A nanobody against very short patch repair endonuclease

The surface this nanobody covers on very short patch repair endonuclease, a DNA repair enzyme from Pseudomonadota, is assembled from helices, strands and loops. It presents proline and tryptophan rings, exposed backbone, and both acidic and basic side chains. Every structure and every change in binding described here comes from computation, and none has been checked by experiment.

Target sequence: MMDNLTSEQRSLNMSRIRGRDTKPELQLRKGLHALGYRFRLHVHNLPGRPDLVFPRYSAVIQVNGCFWHGHDCHLFKMPTSRHEFWAAKIAANKERDKRTNLALSNEGWRVLTVWECSLKGVKRQPLSEVLDCCGRFLRDDAVDAAVISSL

Starting nanobody: QVQLQESGGGLVQAGGSLRLSCAASGTIRRIRRAGWYRQAPGKERELVASINIIGYTNYADSVKGRFTISRDNAKNTVYLQMNSLKPEDTAVYYCAVRALISSSGGVTKLYWGQGTQVTVSS

The two are predicted to dock like this:
């Protein structure tokens, strides 16, 4: 039985997993920009390299894929095939998320996590509502951290 | 449980300089954001300059290029360097600080100083 993936196909599939090309991230970027918010991309010297960086608001927005980060929601199912591999991989990602969020907070950043399930799937919120929540978080610097997820 | 002490105000001739200081004491973990506001007699209090925890600054148009806000996190102190002062800069200057307090993780409160008079003579 042949391997299902060539080396080139495996590399392409891994690039698609990184989250850089996620539709939810693009929806947020375009929506927030249309609402007049300005942000920086590719700020590589921050812990975890957050998707959106808002220096004016001392805030970052991270857009997390629900499977990759093990989010407790309807979009996450622990795989039965190769269960030990995926359980270890997801557990490591969750531990890295904890360290990243702590490091951002220690540097003074306010952190909003937007879960994929808030923007896609049967329990998604309207995009306008998610954008409104993002805007409220940015403007209210009394709040250090928040989460947006599915209904 | 947090007190702000402003200093550095006074009387100065037009074209002169002053440096305001605002030292925060008490149960402060960090200054999340700080600013200087001013209020002239009969006018509303207006923002002059602000600086957030990562160093992003904002200035009123009337003071851009003449005033510089800065902070010393180790001393919990905020500064306003005021150069090229004009008679229209005459006001009571208030320090405002939104601070993370040490008794509540992530909770901030807004504190105001008592104000310091700046008078710029022509």
């Amino acid at each position: 039985m042949m391997d299902n993936l060539t080396s080139e196909q495996r590399s392409l599939n891994m690039s698609r997993i990184r989250g850089r090309d996620t539709k939810p991230e693009l929806q947020l970027r375009k929506g927030l920009h249309a609402l007049g918010y300005r942000f920086r991309l590719h700020v590589h010297n921050l812990p975890g390299r957050p998707d959106l960086v808002f220096p004016r608001y001392s805030a970052v927005i991270q857009v997390n894929g629900c499977f990759w980060h093990g989010h407790d929601c309807h979009l996450f199912k622990m795989p039965t095939s190769r269960h030990e591999f995926w359980a270890a991989k997801i557990a490591a990602n969750k531990e890295r998320d904890k360290r990243t969020n702590l490091a951002l907070s220690n540097e003074g950043w306010r952190v909003l996590t937007v879960w994929e399930c808030s923007l896609k799937g049967v329990k998604r919120q309207p995009l306008s509502e998610v954008l409104d929540c993002c805007g409220r978080f940015l403007r209210d610097d009394a709040v250090d951290a928040a989460v947006i997820s599915s209904l | 449980q947090v007190q702000l002490q402003e200093s550095g105000g006074g009387l100065v001739q037009a074209g002169g300089s002053l440096r305001l200081s605002c030292a925060a004491s008490g149960t402060i973990r960090r200054i999340r954001r700080a600013g200087w506001y001013r209020q002239a007699p009969g006018k509303e209090r207006e923002l002059v300059a602000s600086i957030n925890i990562i160093g992003y600054t904002n200035y009123a148009d009337s003071v851009k290029g003449r005033f510089t806000i800065s902070r010393d996190n180790a001393k919990n102190t905020v500064y306003l360097q005021m150069n090229s002062l004009k008679p229209e800069d005459t006001a009571v200057y208030y320090c405002a600080v939104r601070a993370l307090i040490s008794s509540s993780g992530g909770v901030t409160k807004l504190y105001w100083g008592q104000g310091t008079q700046v008078t710029v003579s022509s």

Residues are numbered sequentially along each chain, not by an antibody scheme. The nanobody begins with all three binding loops engaged. In CDR1, Arg32 forms a salt bridge with target Asp144 and a hydrogen bond to the backbone of target Asp141, while lying against the like-charged target Arg110. In CDR2, Asn52, Ile54 and Tyr56 cover the target's Pro55, Arg56 and Trp109. In CDR3, Arg98 pairs with target Asp141. Each round mutates the parent, meaning the best design so far, and is judged against it.

Round 1 puts valine in place of Arg30 in CDR1 and valine in place of Ile53 in CDR2. Predicted affinity rises sharply. Arg30 only grazed target Asn106 and Glu107, and Ile53 only grazed target Ser58 and Gly108, whereas both valines settle against target Gly108. Glycine has no side chain to shield its backbone, so compact nonpolar groups plausibly fit well here. The gain belongs to the pair, and both are carried forward in the new parent.

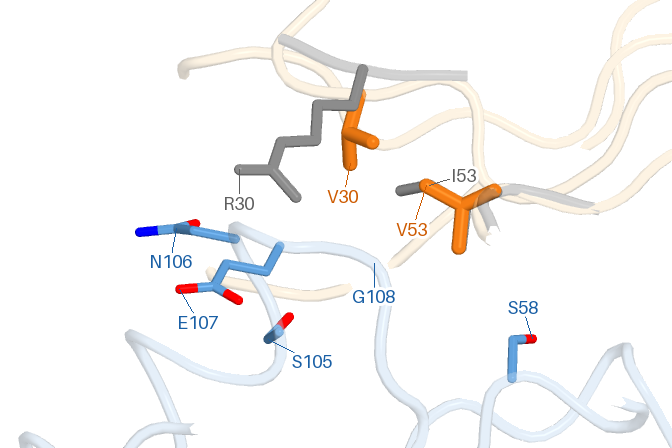
Valines in place of Arg30 and Ile53 near target Ser58 and Ser105 to Gly108, with the old binder laid onto the new pose, old side chains in gray, new ones in orange and target residues in blue. The close-ups each come from a single predicted structure, whose polar contacts are dashed; the text goes by what most predictions agree on, which may be fewer bonds.

Round 2 tries leucine in place of Asn52 and phenylalanine in place of Tyr56, both in CDR2. The pair is predicted to diminish binding greatly. In the parent, Asn52 hydrogen bonds to the backbone of target Pro55 and Arg56, and Tyr56 rests on the same residues. The variant cannot be placed reliably on the target. Leucine's side chain cannot make those hydrogen bonds, a likely cost, though losing the tyrosine hydroxyl may also matter.

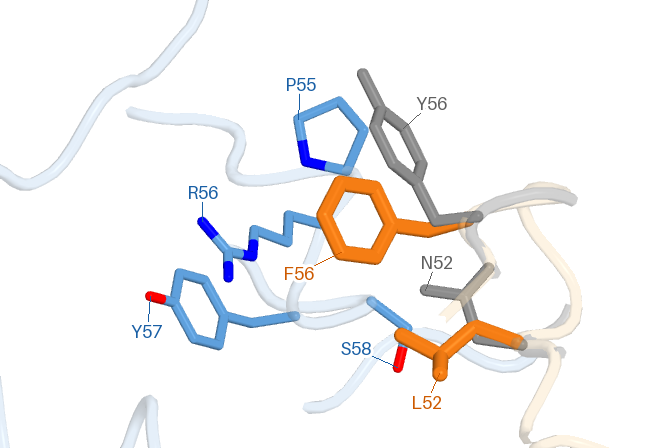
Leucine in place of Asn52 and phenylalanine in place of Tyr56, laid onto the parent's pose beside target Pro55 to Ser58.

With leucine in place of Arg29 in CDR1 and threonine in place of Asn52, round 3 sees predicted affinity fall steeply. Leucine lies against target Asn106 as the arginine did. Threonine loses the backbone hydrogen bonds and only brushes target Pro55, Arg56 and Ser58. New contacts from binder Arg32 to target Ser58 and from binder Arg33 to the backbone of target Arg56 do not compensate. Threonine is polar, but probably too short to stand in for the amide.

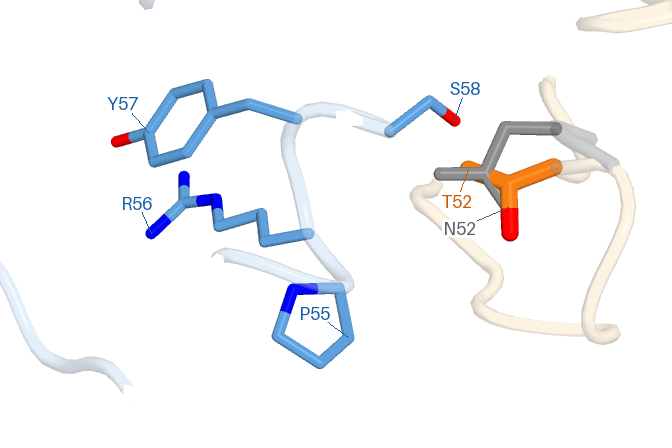
Threonine in place of Asn52, beside target Pro55 to Ser58.

Round 4 places valine in place of both Arg98 and Gly106 in CDR3, and predicted affinity falls a long way. Arg98 lay against target Asp141 and Ala142, forming a salt bridge with the aspartate, while Gly106 skimmed target Ser105 and Asp144. No dependable pose emerges for the variant. Either the loss of a long, charged side chain or added bulk at the glycine could be responsible.

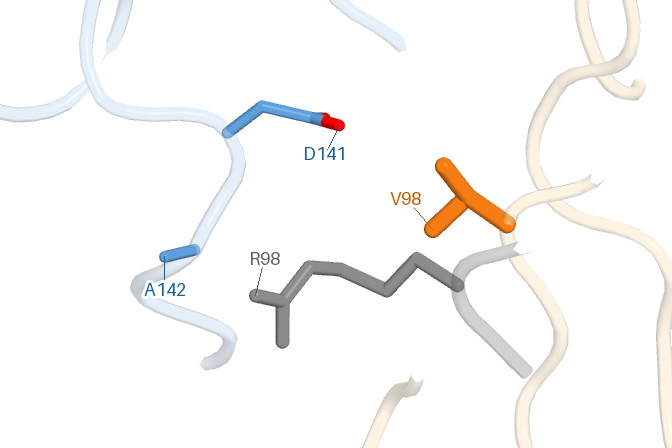
Valine in place of Arg98, near target Asp141 and Ala142.

Round 5 brings proline in place of Arg32 and phenylalanine in place of Ile54. Predicted affinity is about unchanged. Proline keeps the contact with target Gly108 but gives up the bonds to target Asp141 and Asp144. Phenylalanine stays on target Trp109 and trades target Pro55 for Ser58. Binder Val53 also leaves target Gly108, and binder Arg98 leaves target Asp141. Relief of the repulsion with target Arg110, or the larger ring, may offset these losses. The parent is retained.

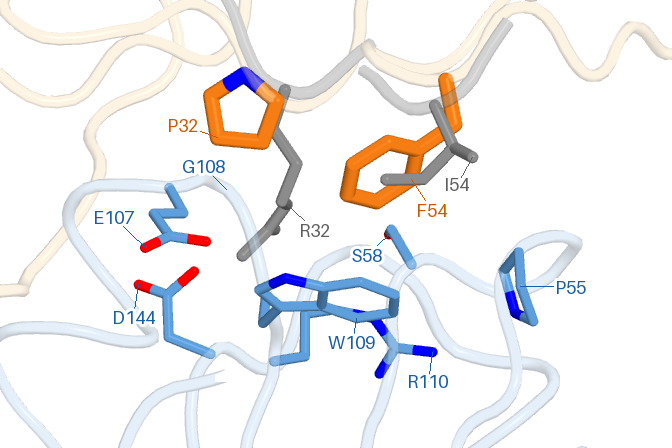
Proline in place of Arg32 and phenylalanine in place of Ile54, among target Pro55, Ser58, Gly108, Trp109, Arg110 and Asp144.

In round 6, lysine in place of Arg32 and valine in place of Ile54 are predicted to diminish binding severely. The variant has no trustworthy pose, so any explanation is tentative. Lysine would keep a positive charge near target Arg110 with less capacity for hydrogen bonding, and valine would offer less surface to target Pro55 and Trp109. Chemically conservative mutations need not be mild ones.

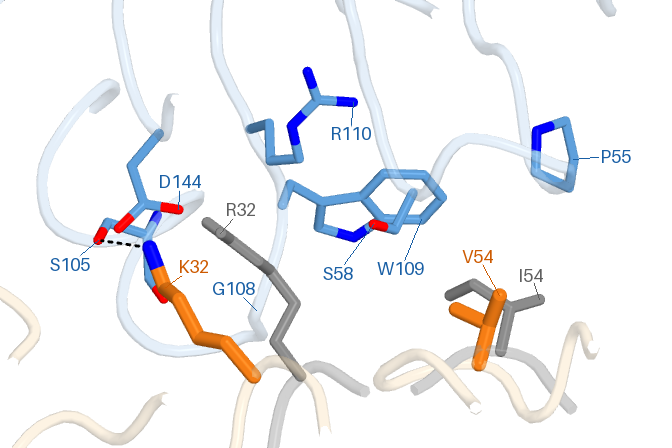
Lysine in place of Arg32 and valine in place of Ile54, with target Pro55, Trp109, Arg110 and Asp144.

Round 7 combines aspartate in place of Tyr56 with tyrosine in place of Gly106. Predicted affinity falls sharply, and the binder's position becomes uncertain. Aspartate might seem a good partner for target Arg56, but it removes the ring that covered that residue and target Pro55. The new tyrosine may also be too large for the space beside target Ser105.

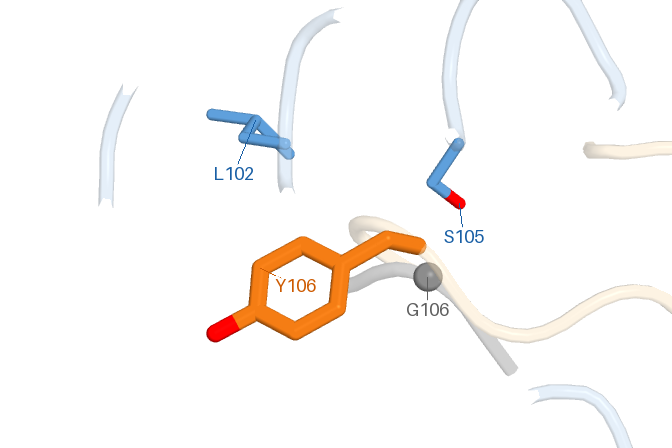
Tyrosine in place of Gly106, near target Leu102 and Ser105.

Lysine in place of Arg29 and histidine in place of CDR3's Thr108 leave predicted affinity about level in round 8. Lysine scarcely reaches target Asn106. Histidine loses threonine's side-chain hydrogen bond to target Asp144, keeps the backbone bond and packing there, and adds hydrogen bonds to target Ser105. Binder Val30 and Leu100 gain contact with target Glu107 and Asn106, respectively, while binder Arg98 loses its packing against target Asp141. The exchanges appear to cancel, and neither mutation is kept.

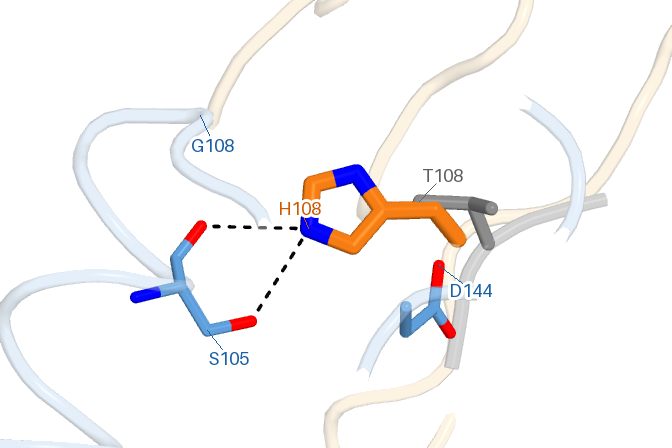
Histidine in place of Thr108, with target Ser105, Gly108 and Asp144.

Round 9 introduces phenylalanine in place of Leu100 and proline in place of Gly106, both in CDR3. This is predicted to diminish binding greatly. Phenylalanine presses on target Ser105, which leucine hardly reached, and proline stays as peripheral as glycine was. Binder Arg29 gains a hydrogen bond to target Asn106, and binder Arg32 takes over from Arg98 in packing against target Asp141. These contacts do not explain the loss, although proline may strain the loop.

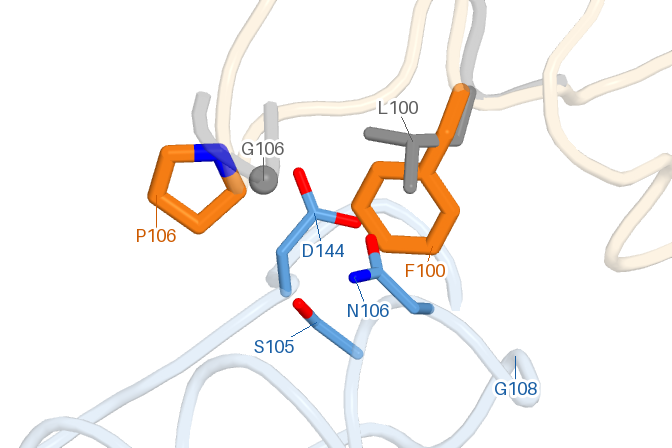
Phenylalanine in place of Leu100 and proline in place of Gly106, near target Ser105, Asn106, Gly108 and Asp144.

Round 10 has histidine in place of Val30 and asparagine in place of CDR3's Val107, and predicted affinity falls far below the parent's. Histidine lies on target Asn106 and Glu107 instead of Gly108. Asparagine, like the valine before it, only skims target Asp144. Binder Gly106 gains a backbone hydrogen bond to target Ser105, but packing is lost between binder Tyr56 and target Pro55, and between binder Arg98 and target Asp141. Giving up the close fit at target Gly108 is one plausible cause.

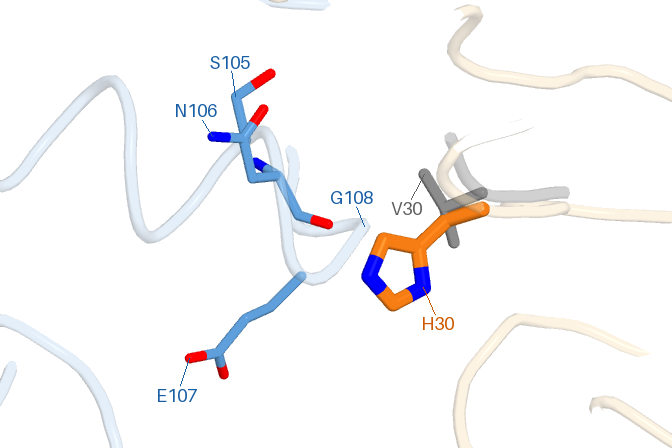
Histidine in place of Val30, beside target Ser105 to Gly108.

In round 11, aspartate in place of Arg29 and tryptophan in place of Tyr56 are predicted to diminish binding by a wide margin. The variant finds no reliable placement. Aspartate reverses the charge and shortens the side chain that lay on target Asn106, while tryptophan may not fit where tyrosine met target Pro55 and Arg56.

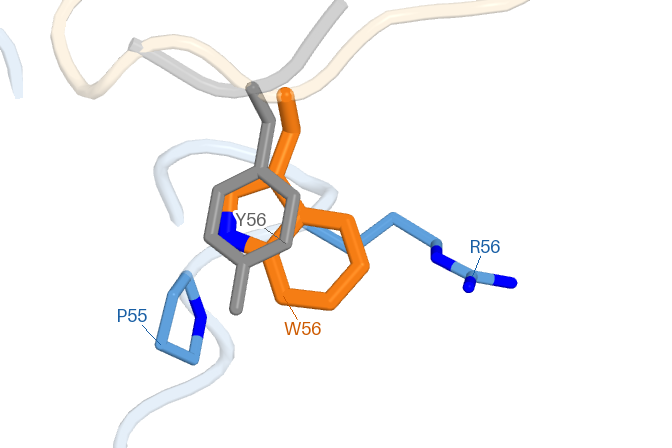
Tryptophan in place of Tyr56, with target Pro55 and Arg56.

Round 12 tests leucine in place of Asn58 in CDR2 and serine in place of Gly106. Predicted affinity holds roughly steady. Binder position 58 has no consistent contact before or after. Serine lightly touches target Leu102 as well as Ser105 and Asp144, and binder Arg29 exchanges packing on target Asn106 for a hydrogen bond. A small side chain seems tolerable at binder position 106, but the parent stays.

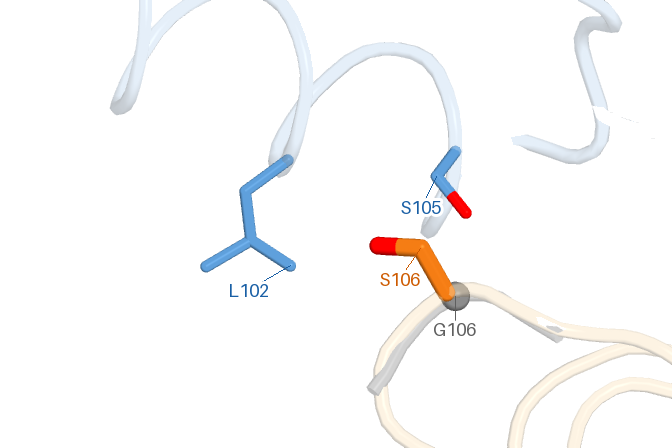
Serine in place of Gly106, near target Leu102 and Ser105.

Round 13 sets glutamate in place of Ile54 and arginine in place of Tyr56. Predicted affinity falls heavily, with no convincing pose. Glutamate would bring a charge against the rings of target Pro55 and Trp109, and the new arginine would face the target's own Arg56. Either could disrupt a patch that the parent covers with uncharged side chains.

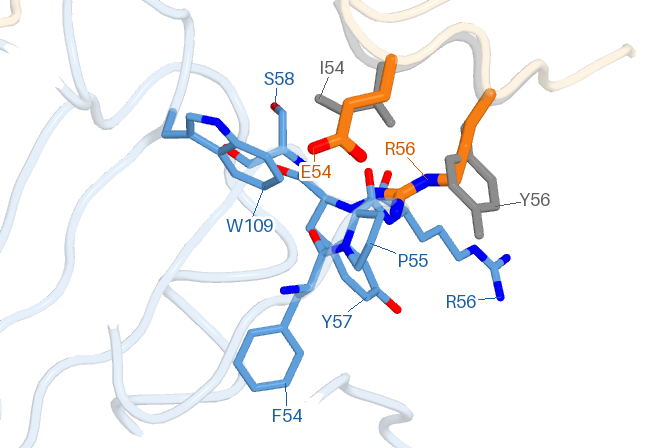
Glutamate in place of Ile54 and arginine in place of Tyr56, laid onto the parent's pose near target Pro55, Arg56 and Trp109.

Round 14 pairs valine in place of Leu100 with leucine in place of Val107, and is predicted to boost binding. Val100, like the leucine it replaces, only brushes target Ser105 and Asn106. Leu107 lies against target Asp144, which the shorter valine hardly reached. Binder Val30 adds contact with target Glu107, while binder Arg98 loses its packing and salt bridge with target Asp141. Leucine's longer reach may explain the gain, though neither mutation is tested alone. Both pass into the new parent.

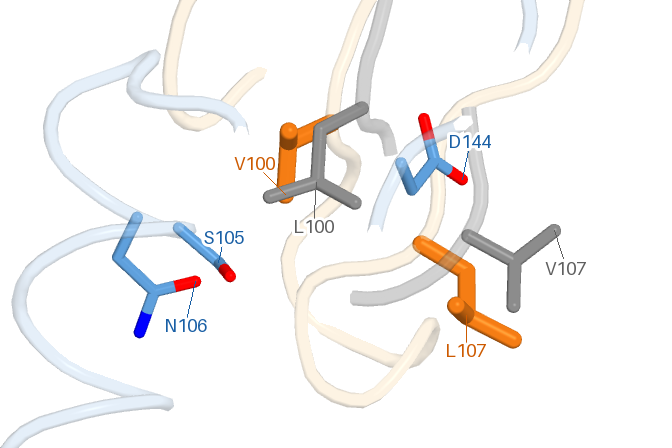
Valine in place of Leu100 and leucine in place of Val107, with target Ser105, Asn106 and Asp144.

Round 15 uses leucine in place of Ile101 and serine in place of Thr108, both in CDR3. Predicted affinity hardly moves. Neither residue at binder position 101 contacts the target consistently. Serine loses threonine's packing on target Asp144 but preserves the backbone and side-chain hydrogen bonds, suggesting that the methyl group adds little. These mutations are not kept.

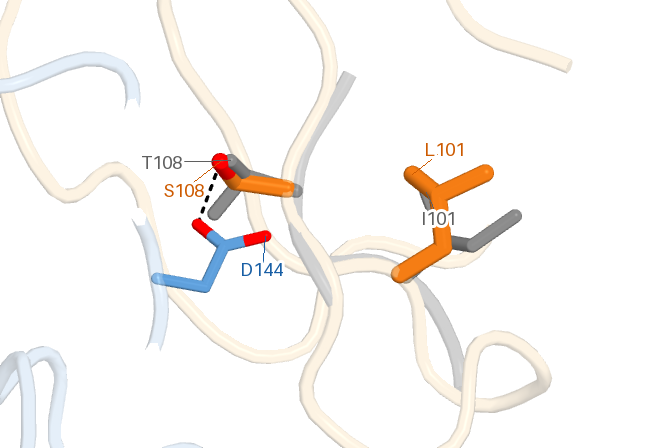
Serine in place of Thr108 and leucine in place of Ile101, with target Asp144.

The best design overall is the one from round 14, with predicted affinity far above that of the start. It carries valines in place of Arg30, Ile53 and Leu100, and leucine in place of Val107.

Final nanobody: QVQLQESGGGLVQAGGSLRLSCAASGTIRVIRRAGWYRQAPGKERELVASINVIGYTNYADSVKGRFTISRDNAKNTVYLQMNSLKPEDTAVYYCAVRAVISSSGGLTKLYWGQGTQVTVSS

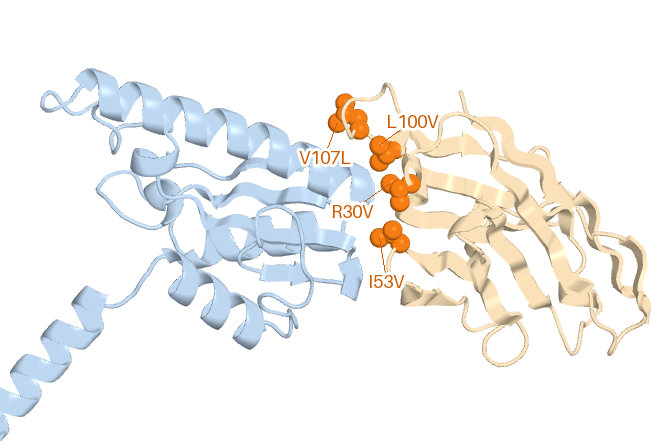
The final complex, with the target in pale blue, the binder in pale orange and the side chains that differ from the start as orange spheres.

Against this target, the predictions favor close nonpolar packing around a few polar anchors, though paired mutations leave each position's share uncertain. Compact valines at binder positions 30 and 53 suit target Gly108. The patch formed by target Pro55, Arg56 and Trp109 favors binder Asn52 for backbone hydrogen bonds, a sizeable hydrophobic residue at 54 and tyrosine at 56. Every variant that replaces Asn52 or Tyr56 is predicted to bind far more weakly.

Target Asp144 is met by binder Arg32, Leu107 and the hydrogen bonds of position 108, where serine and histidine also appear acceptable. Binder Arg32 is replaceable in at least one setting, by proline alongside phenylalanine at 54. In the final model, binder Arg33 supplies the salt bridge to target Asp141, while binder Arg98 rests on target Ala142. The predictions also favor a long basic side chain at binder position 29 and glycine or serine at 106. They argue against charged residues at binder positions 54 and 56, and against bulky or rigid ones at 106.